The binder covers a surface of the antitoxin SocA-like Panacea domain-containing protein from Alphaproteobacteria where loops rich in aromatic and polar side chains meet helices bearing both hydrophobic and charged ones. All structures and changes in binding described here are computed, not measured.

Target sequence: MTYDARQVANWFVTRAQQERTALSIMSLLKLTYIAHGWHLETQNAPLFGNRIEAWQYGPVIPDVYNDFRRQGVSVSGTVNTVPQCIFDPADEALLDQVWNIYGKLPAFRLSDLTHVAGGPWDVASKMGGHYARIPDELIQVHYIELRKKAAAASG

Starting minibinder, 92 residues: MEELLKKVEKLLKKAAKGENAFADGGKGYKSYRAIRKSLDDEEFAKRFVKLVKKYIKKIKDPSTRFALFGFLEYALDKHPSLKKEVEEVVKL

Here is the predicted structure of the unmutated complex.
Amino acid sequence: MTYDARQVANWFVTRAQQERTALSIMSLLKLTYIAHGWHLETQNAPLFGNRIEAWQYGPVIPDVYNDFRRQGVSVSGTVNTVPQCIFDPADEALLDQVWNIYGKLPAFRLSDLTHVAGGPWDVASKMGGHYARIPDELIQVHYIELRKKAAAASG
Amino acid sequence: MEELLKKVEKLLKKAAKGENAFADGGKGYKSYRAIRKSLDDEEFAKRFVKLVKKYIKKIKDPSTRFALFGFLEYALDKHPSLKKEVEEVVKL
Repeated sequence: MTYDARQVANWFVTRAQQERTALSIMSLLKLTYIAHGWHLETQNAPLFGNRIEAWQYGPVIPDVYNDFRRQGVSVSGTVNTVPQCIFDPADEALLDQVWNIYGKLPAFRLSDLTHVAGGPWDVASKMGGHYARIPDELIQVHYIELRKKAAAASG
Repeated sequence: MEELLKKVEKLLKKAAKGENAFADGGKGYKSYRAIRKSLDDEEFAKRFVKLVKKYIKKIKDPSTRFALFGFLEYALDKHPSLKKEVEEVVKL
């Protein structure tokens, strides 16, 4: 069953609280998006069904943005607009890996990673303009290519 | 510096009128990269924050506001002395 993006975002918020790590709304949005991208690559299925849009500063999940923006620039806690969920062990392992790789990076680094020429944001914005939906197919291709580049660099 | 700040103000004026000032990967993307690079300079960052403060209340588009907050977050990361100024703007 597909999760709601706010449930995924809540997982990252809880993890940040446990580690006493500051988390901005910008970082939260990018981590949630990145988790979705790697899930598409590894599981050939979306992590969440929520719409992802091409905003001027990169991909944004409006449902996550709208619910968390009331907390200000810094995220202080989870939201209760969606039910709590128990993540499948494989999905939770993915979220843990995303956090360990990306969770301590500054928000502007996460933005640079998701706001690249030729990437899903760029293609979607050029085809559909401001606020264009970014289709999962574009995201999946991008993360498959990132996996290939990472394998080549290690080899 | 002065030329990029004039361009930034022009974009902010367009955004305040409801136009898609940062709407494409073309001109908007070039301005994004130039602004990010220039924010490493403290004088530019101080003036950029003041410019955003001047226009932010008239800018309603969520995507544009979010982008401006992204630049402000970067400026604060590079120049912690700007904390009060940035926090004041993001509340508007």

The target's loops present W55, Q56, Y57, H115, H130 and Y131, while its helices supply M26, F108 and D112. The binder meets them chiefly with helix 4, helped by helix 2 and the loop preceding it. Each variant is made from the best design so far, called the reference, and compared with it. Mutations always refer to the binder.

## Variant 1

The combination E19→N, R36→K, F66→K and D77→K is strongly disfavored by the calculation. In the reference, binder F66 on helix 4 lies among target M26, L29, W55, V60 and Y65. Binder R36 forms a salt bridge with target D112 and, like binder D77, rests against target F108. The variant cannot be placed reliably. Burying a lysine charge at position 66 is a plausible cost, but its effect is not isolated.

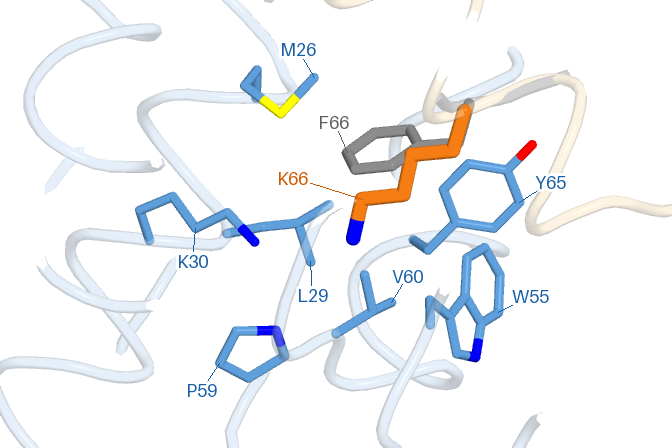
F66→K overlaid on the reference pose near target M26, W55 and Y65, with the old side chain gray, the new orange and target residues blue. Only one of the repeated predictions is pictured each time, with dashes for its possible hydrogen bonds; the discussion ignores those that don't recur across predictions.

## Variant 2

Together, N20→P, A23→T, Y29→A and F66→N are predicted to strengthen binding. In the binder's loop, P20 gives up a hydrogen bond to target H130 but joins T23 against target Q56. The binder also gains hydrogen bonds from the A21 backbone to target Q56 and from D24 to target H115, which position 29 no longer reaches. The smaller N66 retains only target M26 and W55 as partners. A better seated loop, perhaps stiffened by proline, may outweigh the lost packing. All four mutations are carried forward.

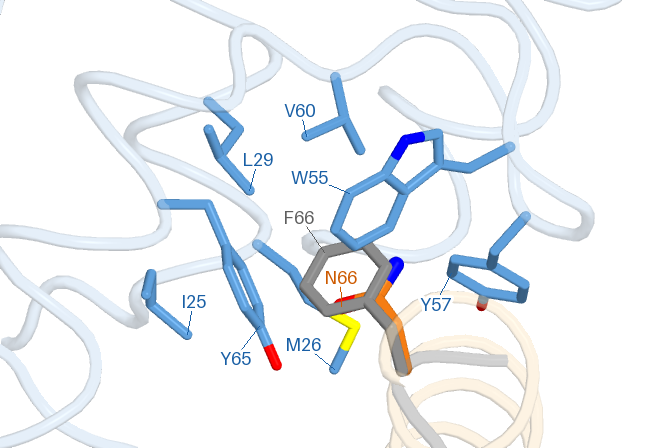
F66→N among target M26, L29, W55 and Y65.

## Variant 3

For D24→V with N66→F, the predicted effect is negative. The restored phenylalanine regains its broad hydrophobic contact, while V24 leaves target H115 for a patch including Q56, W121 and H130. Binder P20 and A21 lose their hold on target Q56, suggesting that fuller packing at position 66 cannot make up for a disturbed loop.

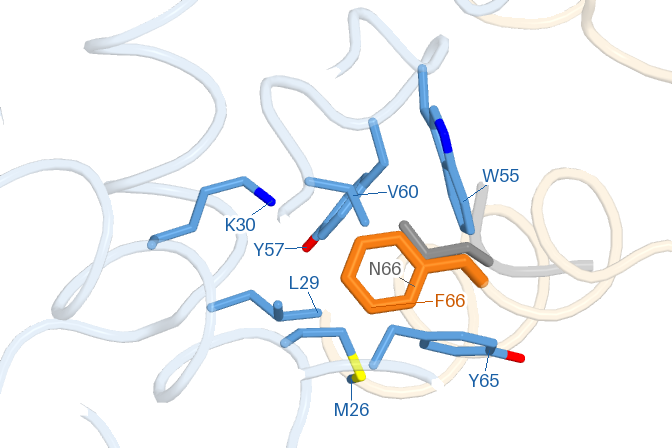
N66→F among target M26, L29, W55, V60 and Y65.

## Variant 4

D24→V alone is predicted to weaken binding greatly. Valine cannot make the aspartate's side-chain hydrogen bond to target H115, and no dependable model of the complex emerges. In this reference, that bond may help position the loop. The valine could thus account for the previous result without any harm from phenylalanine.

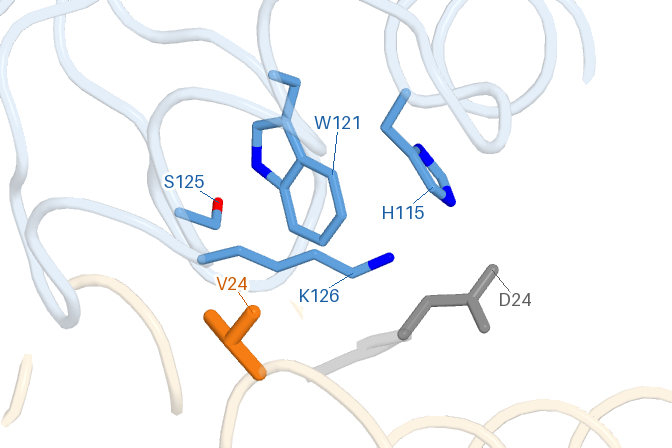
D24→V superimposed on the reference pose, near target H115 and W121.

## Variant 5

The calculation disfavors F69→I, in helix 4. Both side chains only graze target M26, so the contacts do not explain the loss.

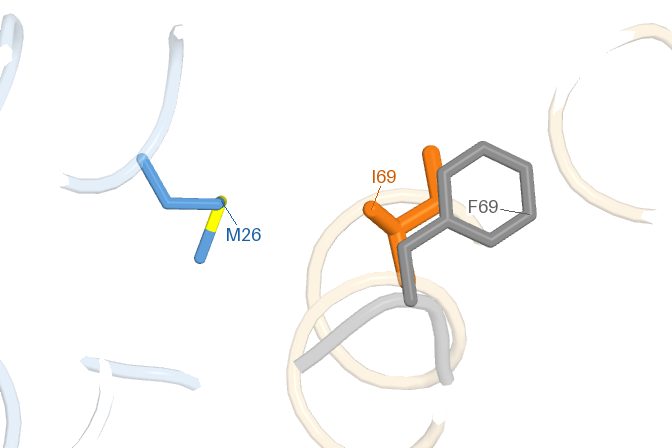
F69→I beside target M26.

## Variant 6

R36→K, A67→D, G70→A and V89→I have a strongly negative predicted effect. In the reference, binder A67 brushes target Q56 and Y57, and the backbone of binder G70 hydrogen-bonds to that tyrosine. Added charge and bulk may fit poorly here, and the salt-bridging arginine is replaced too. With the variant's placement uncertain, the cause remains open.

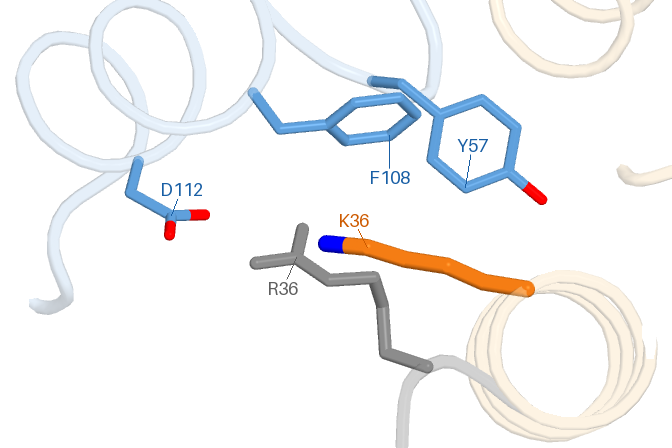
R36→K with target Y57, F108 and D112.

## Variant 7

K57→L in helix 3 and K83→A in helix 5 are together predicted to weaken binding sharply. Neither lysine has a lasting contact with the target, yet the variant yields no trustworthy binding geometry. The contacts offer no explanation, though removing two charges might affect the binder itself.

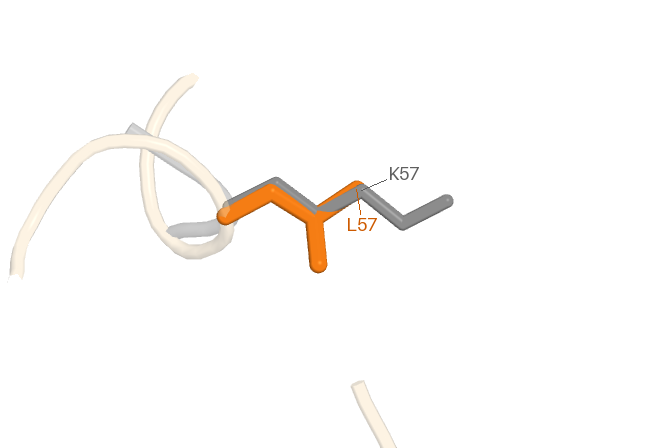
K57→L overlaid on the reference pose, with no target residue close enough to draw.

## Variant 8

The pair D61→T and F71→H is heavily disfavored by the calculation. Binder D61, just before helix 4, hydrogen-bonds to target Y131, whereas threonine merely skims it. H71 loses the phenylalanine's slight contact with target Y57. Backbone hydrogen bonds from binder F22 to target Q56 and from binder S63 to target Y131 also vanish. Despite a new bond from binder T23 to target Q56, the polar network appears to suffer.

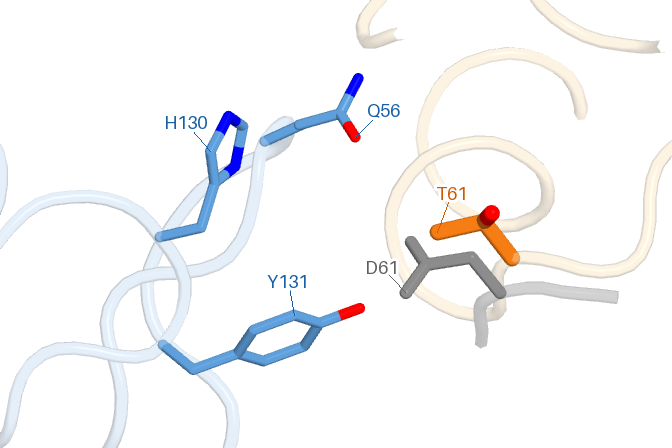
D61→T near target Q56, H130 and Y131.

## Variant 9

With S63→N and N66→K, the predicted effect is strongly negative. Binder S63 nestles against target W55 and Y131 and hydrogen-bonds to target Q56 and Y131. Asparagine may be too large for this niche, while lysine again brings charge to a hydrophobic patch. Both are inferences, since the variant finds no well-defined position.

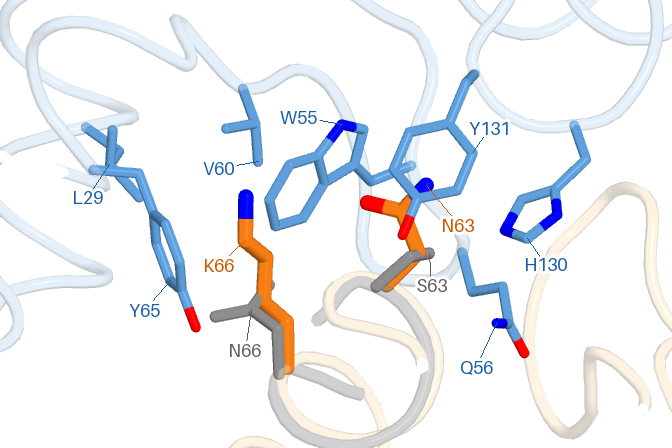
N66→K and S63→N laid onto the reference pose near target W55, Q56, Y65 and Y131.

## Variant 10

P20→N with R36→K is predicted to weaken binding substantially. Lysine preserves the salt bridge to target D112 and the contact with target F108. N20 adds a hydrogen bond to target Q56, but the backbone of binder A21 loses its own. These modest shifts hardly explain so large a loss. Proline's rigidity or arginine's broader charged group may matter.

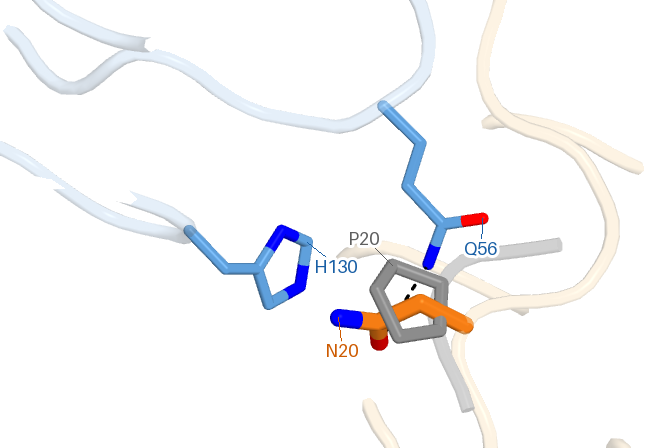
P20→N beside target Q56 and H130.

## Variant 11

The calculation favors Y32→F in helix 2 combined with E73→D in helix 4. Each trimmed side chain keeps its target partner, Y57 for F32 and M26 for D73. Elsewhere, binder T23 reaches target W121, and binder D24 forms a backbone-to-backbone hydrogen bond with target Q56, although it also nears the like charge of target D112. Closer loop engagement may outweigh this repulsion and the contacts lost at binder G70 and D77. This variant becomes the reference.

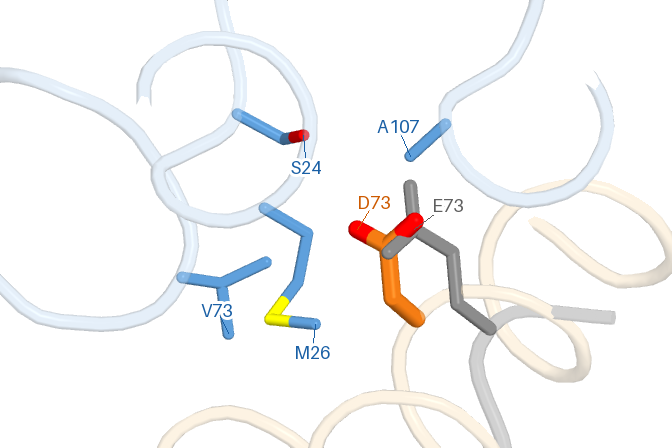
E73→D near target S24, M26, V73 and A107.

## Variant 12

Made in the new reference, D24→V leaves predicted binding about unchanged. Valine keeps the backbone bond to target Q56 and lies against target Y57, H115 and W121, shedding both the hydrogen bond to H115 and the charge near target D112. The backbone bond, absent from the earlier reference, may now hold the loop with either side chain. Aspartate is retained.

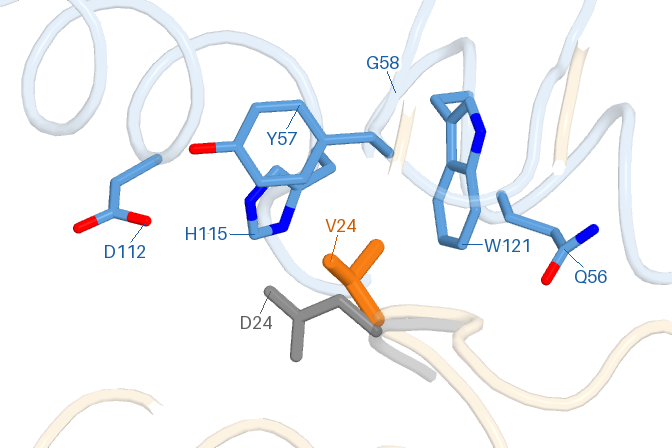
D24→V among target Q56, Y57, D112, H115 and W121.

## Variant 13

D77→H, in helix 4, has a positive predicted effect. Where aspartate scarcely reaches target P106 and F108, histidine settles against both. Its ring probably suits these nonpolar rings better than a carboxylate does. Binder N66 loses contact with target M26, but H77 is carried forward.

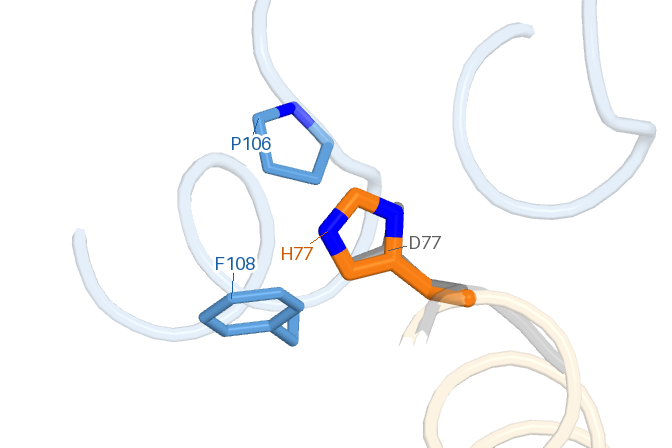
D77→H beside target P106 and F108.

## Variant 14

F22→Q, R36→F, S63→M and N66→L are jointly predicted to weaken binding severely. Phenylalanine cannot maintain the salt bridge to target D112, and the bulky methionine lacks the hydroxyl that serine offers target Q56 and H130. Either loss could contribute, but the modelled complex is too uncertain to tell.

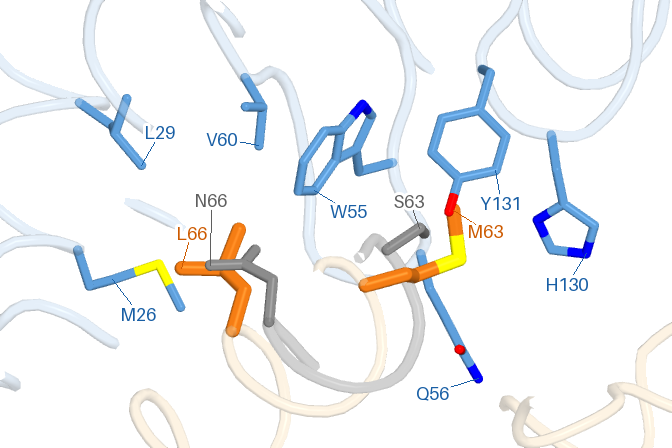
S63→M and N66→L among target M26, W55, Q56, H130 and Y131.

## Variant 15

The set A21→I, D24→Q, S63→H and H77→W is strongly disfavored by the calculation. In the reference, the first three positions all hydrogen-bond to target Q56, and the fourth meets target P106 and F108. Every replacement is larger, so crowding is plausible, although no reliable arrangement is available to show it.

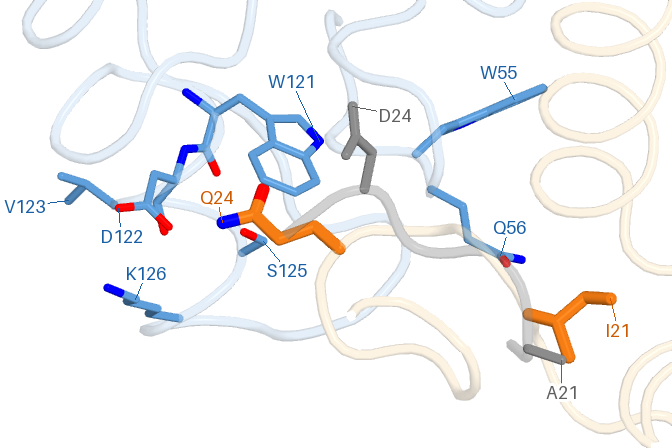
D24→Q and A21→I superimposed on the reference pose near target W55, Q56 and W121.

## What the target asks of a binder

The best design is variant 13, predicted to bind far more strongly than the start, with a confidently modelled interface. It carries N20→P, A23→T, Y29→A, Y32→F, F66→N, E73→D and D77→H.

Final sequence: MEELLKKVEKLLKKAAKGEPAFTDGGKGAKSFRAIRKSLDDEEFAKRFVKLVKKYIKKIKDPSTRNALFGFLDYALHKHPSLKKEVEEVVKL

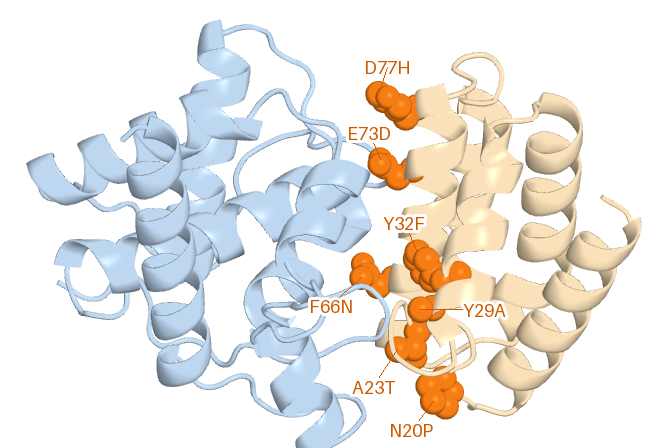
The final complex, with the target pale blue, the binder pale orange and side chains that differ from the start as orange spheres.

The predictions favor a binder that surrounds target Q56 with hydrogen bonds, from the backbone of loop residues 21 to 24, preceded by P20, and from the small hydroxyl-bearing S63 and T64. Binder D61 extends this network to target Y131. Around it, the favored design sets an aromatic ring at position 32 against target Y57, arginines at 33 and 36 against target D112, and rings at 74 and 77 against target F108. Of the retained mutations, only histidine at 77 shows its benefit in isolation.

Position 66 accommodates a neutral asparagine, so maximal hydrophobic packing there appears unnecessary. The predictions argue against lysine at 66, larger residues at 63 and replacement of binder R36 or D61, although each warning rests on combined mutations. Valine at 24 depends on its setting, and is tolerated only in the design whose backbone at that position already pairs with target Q56.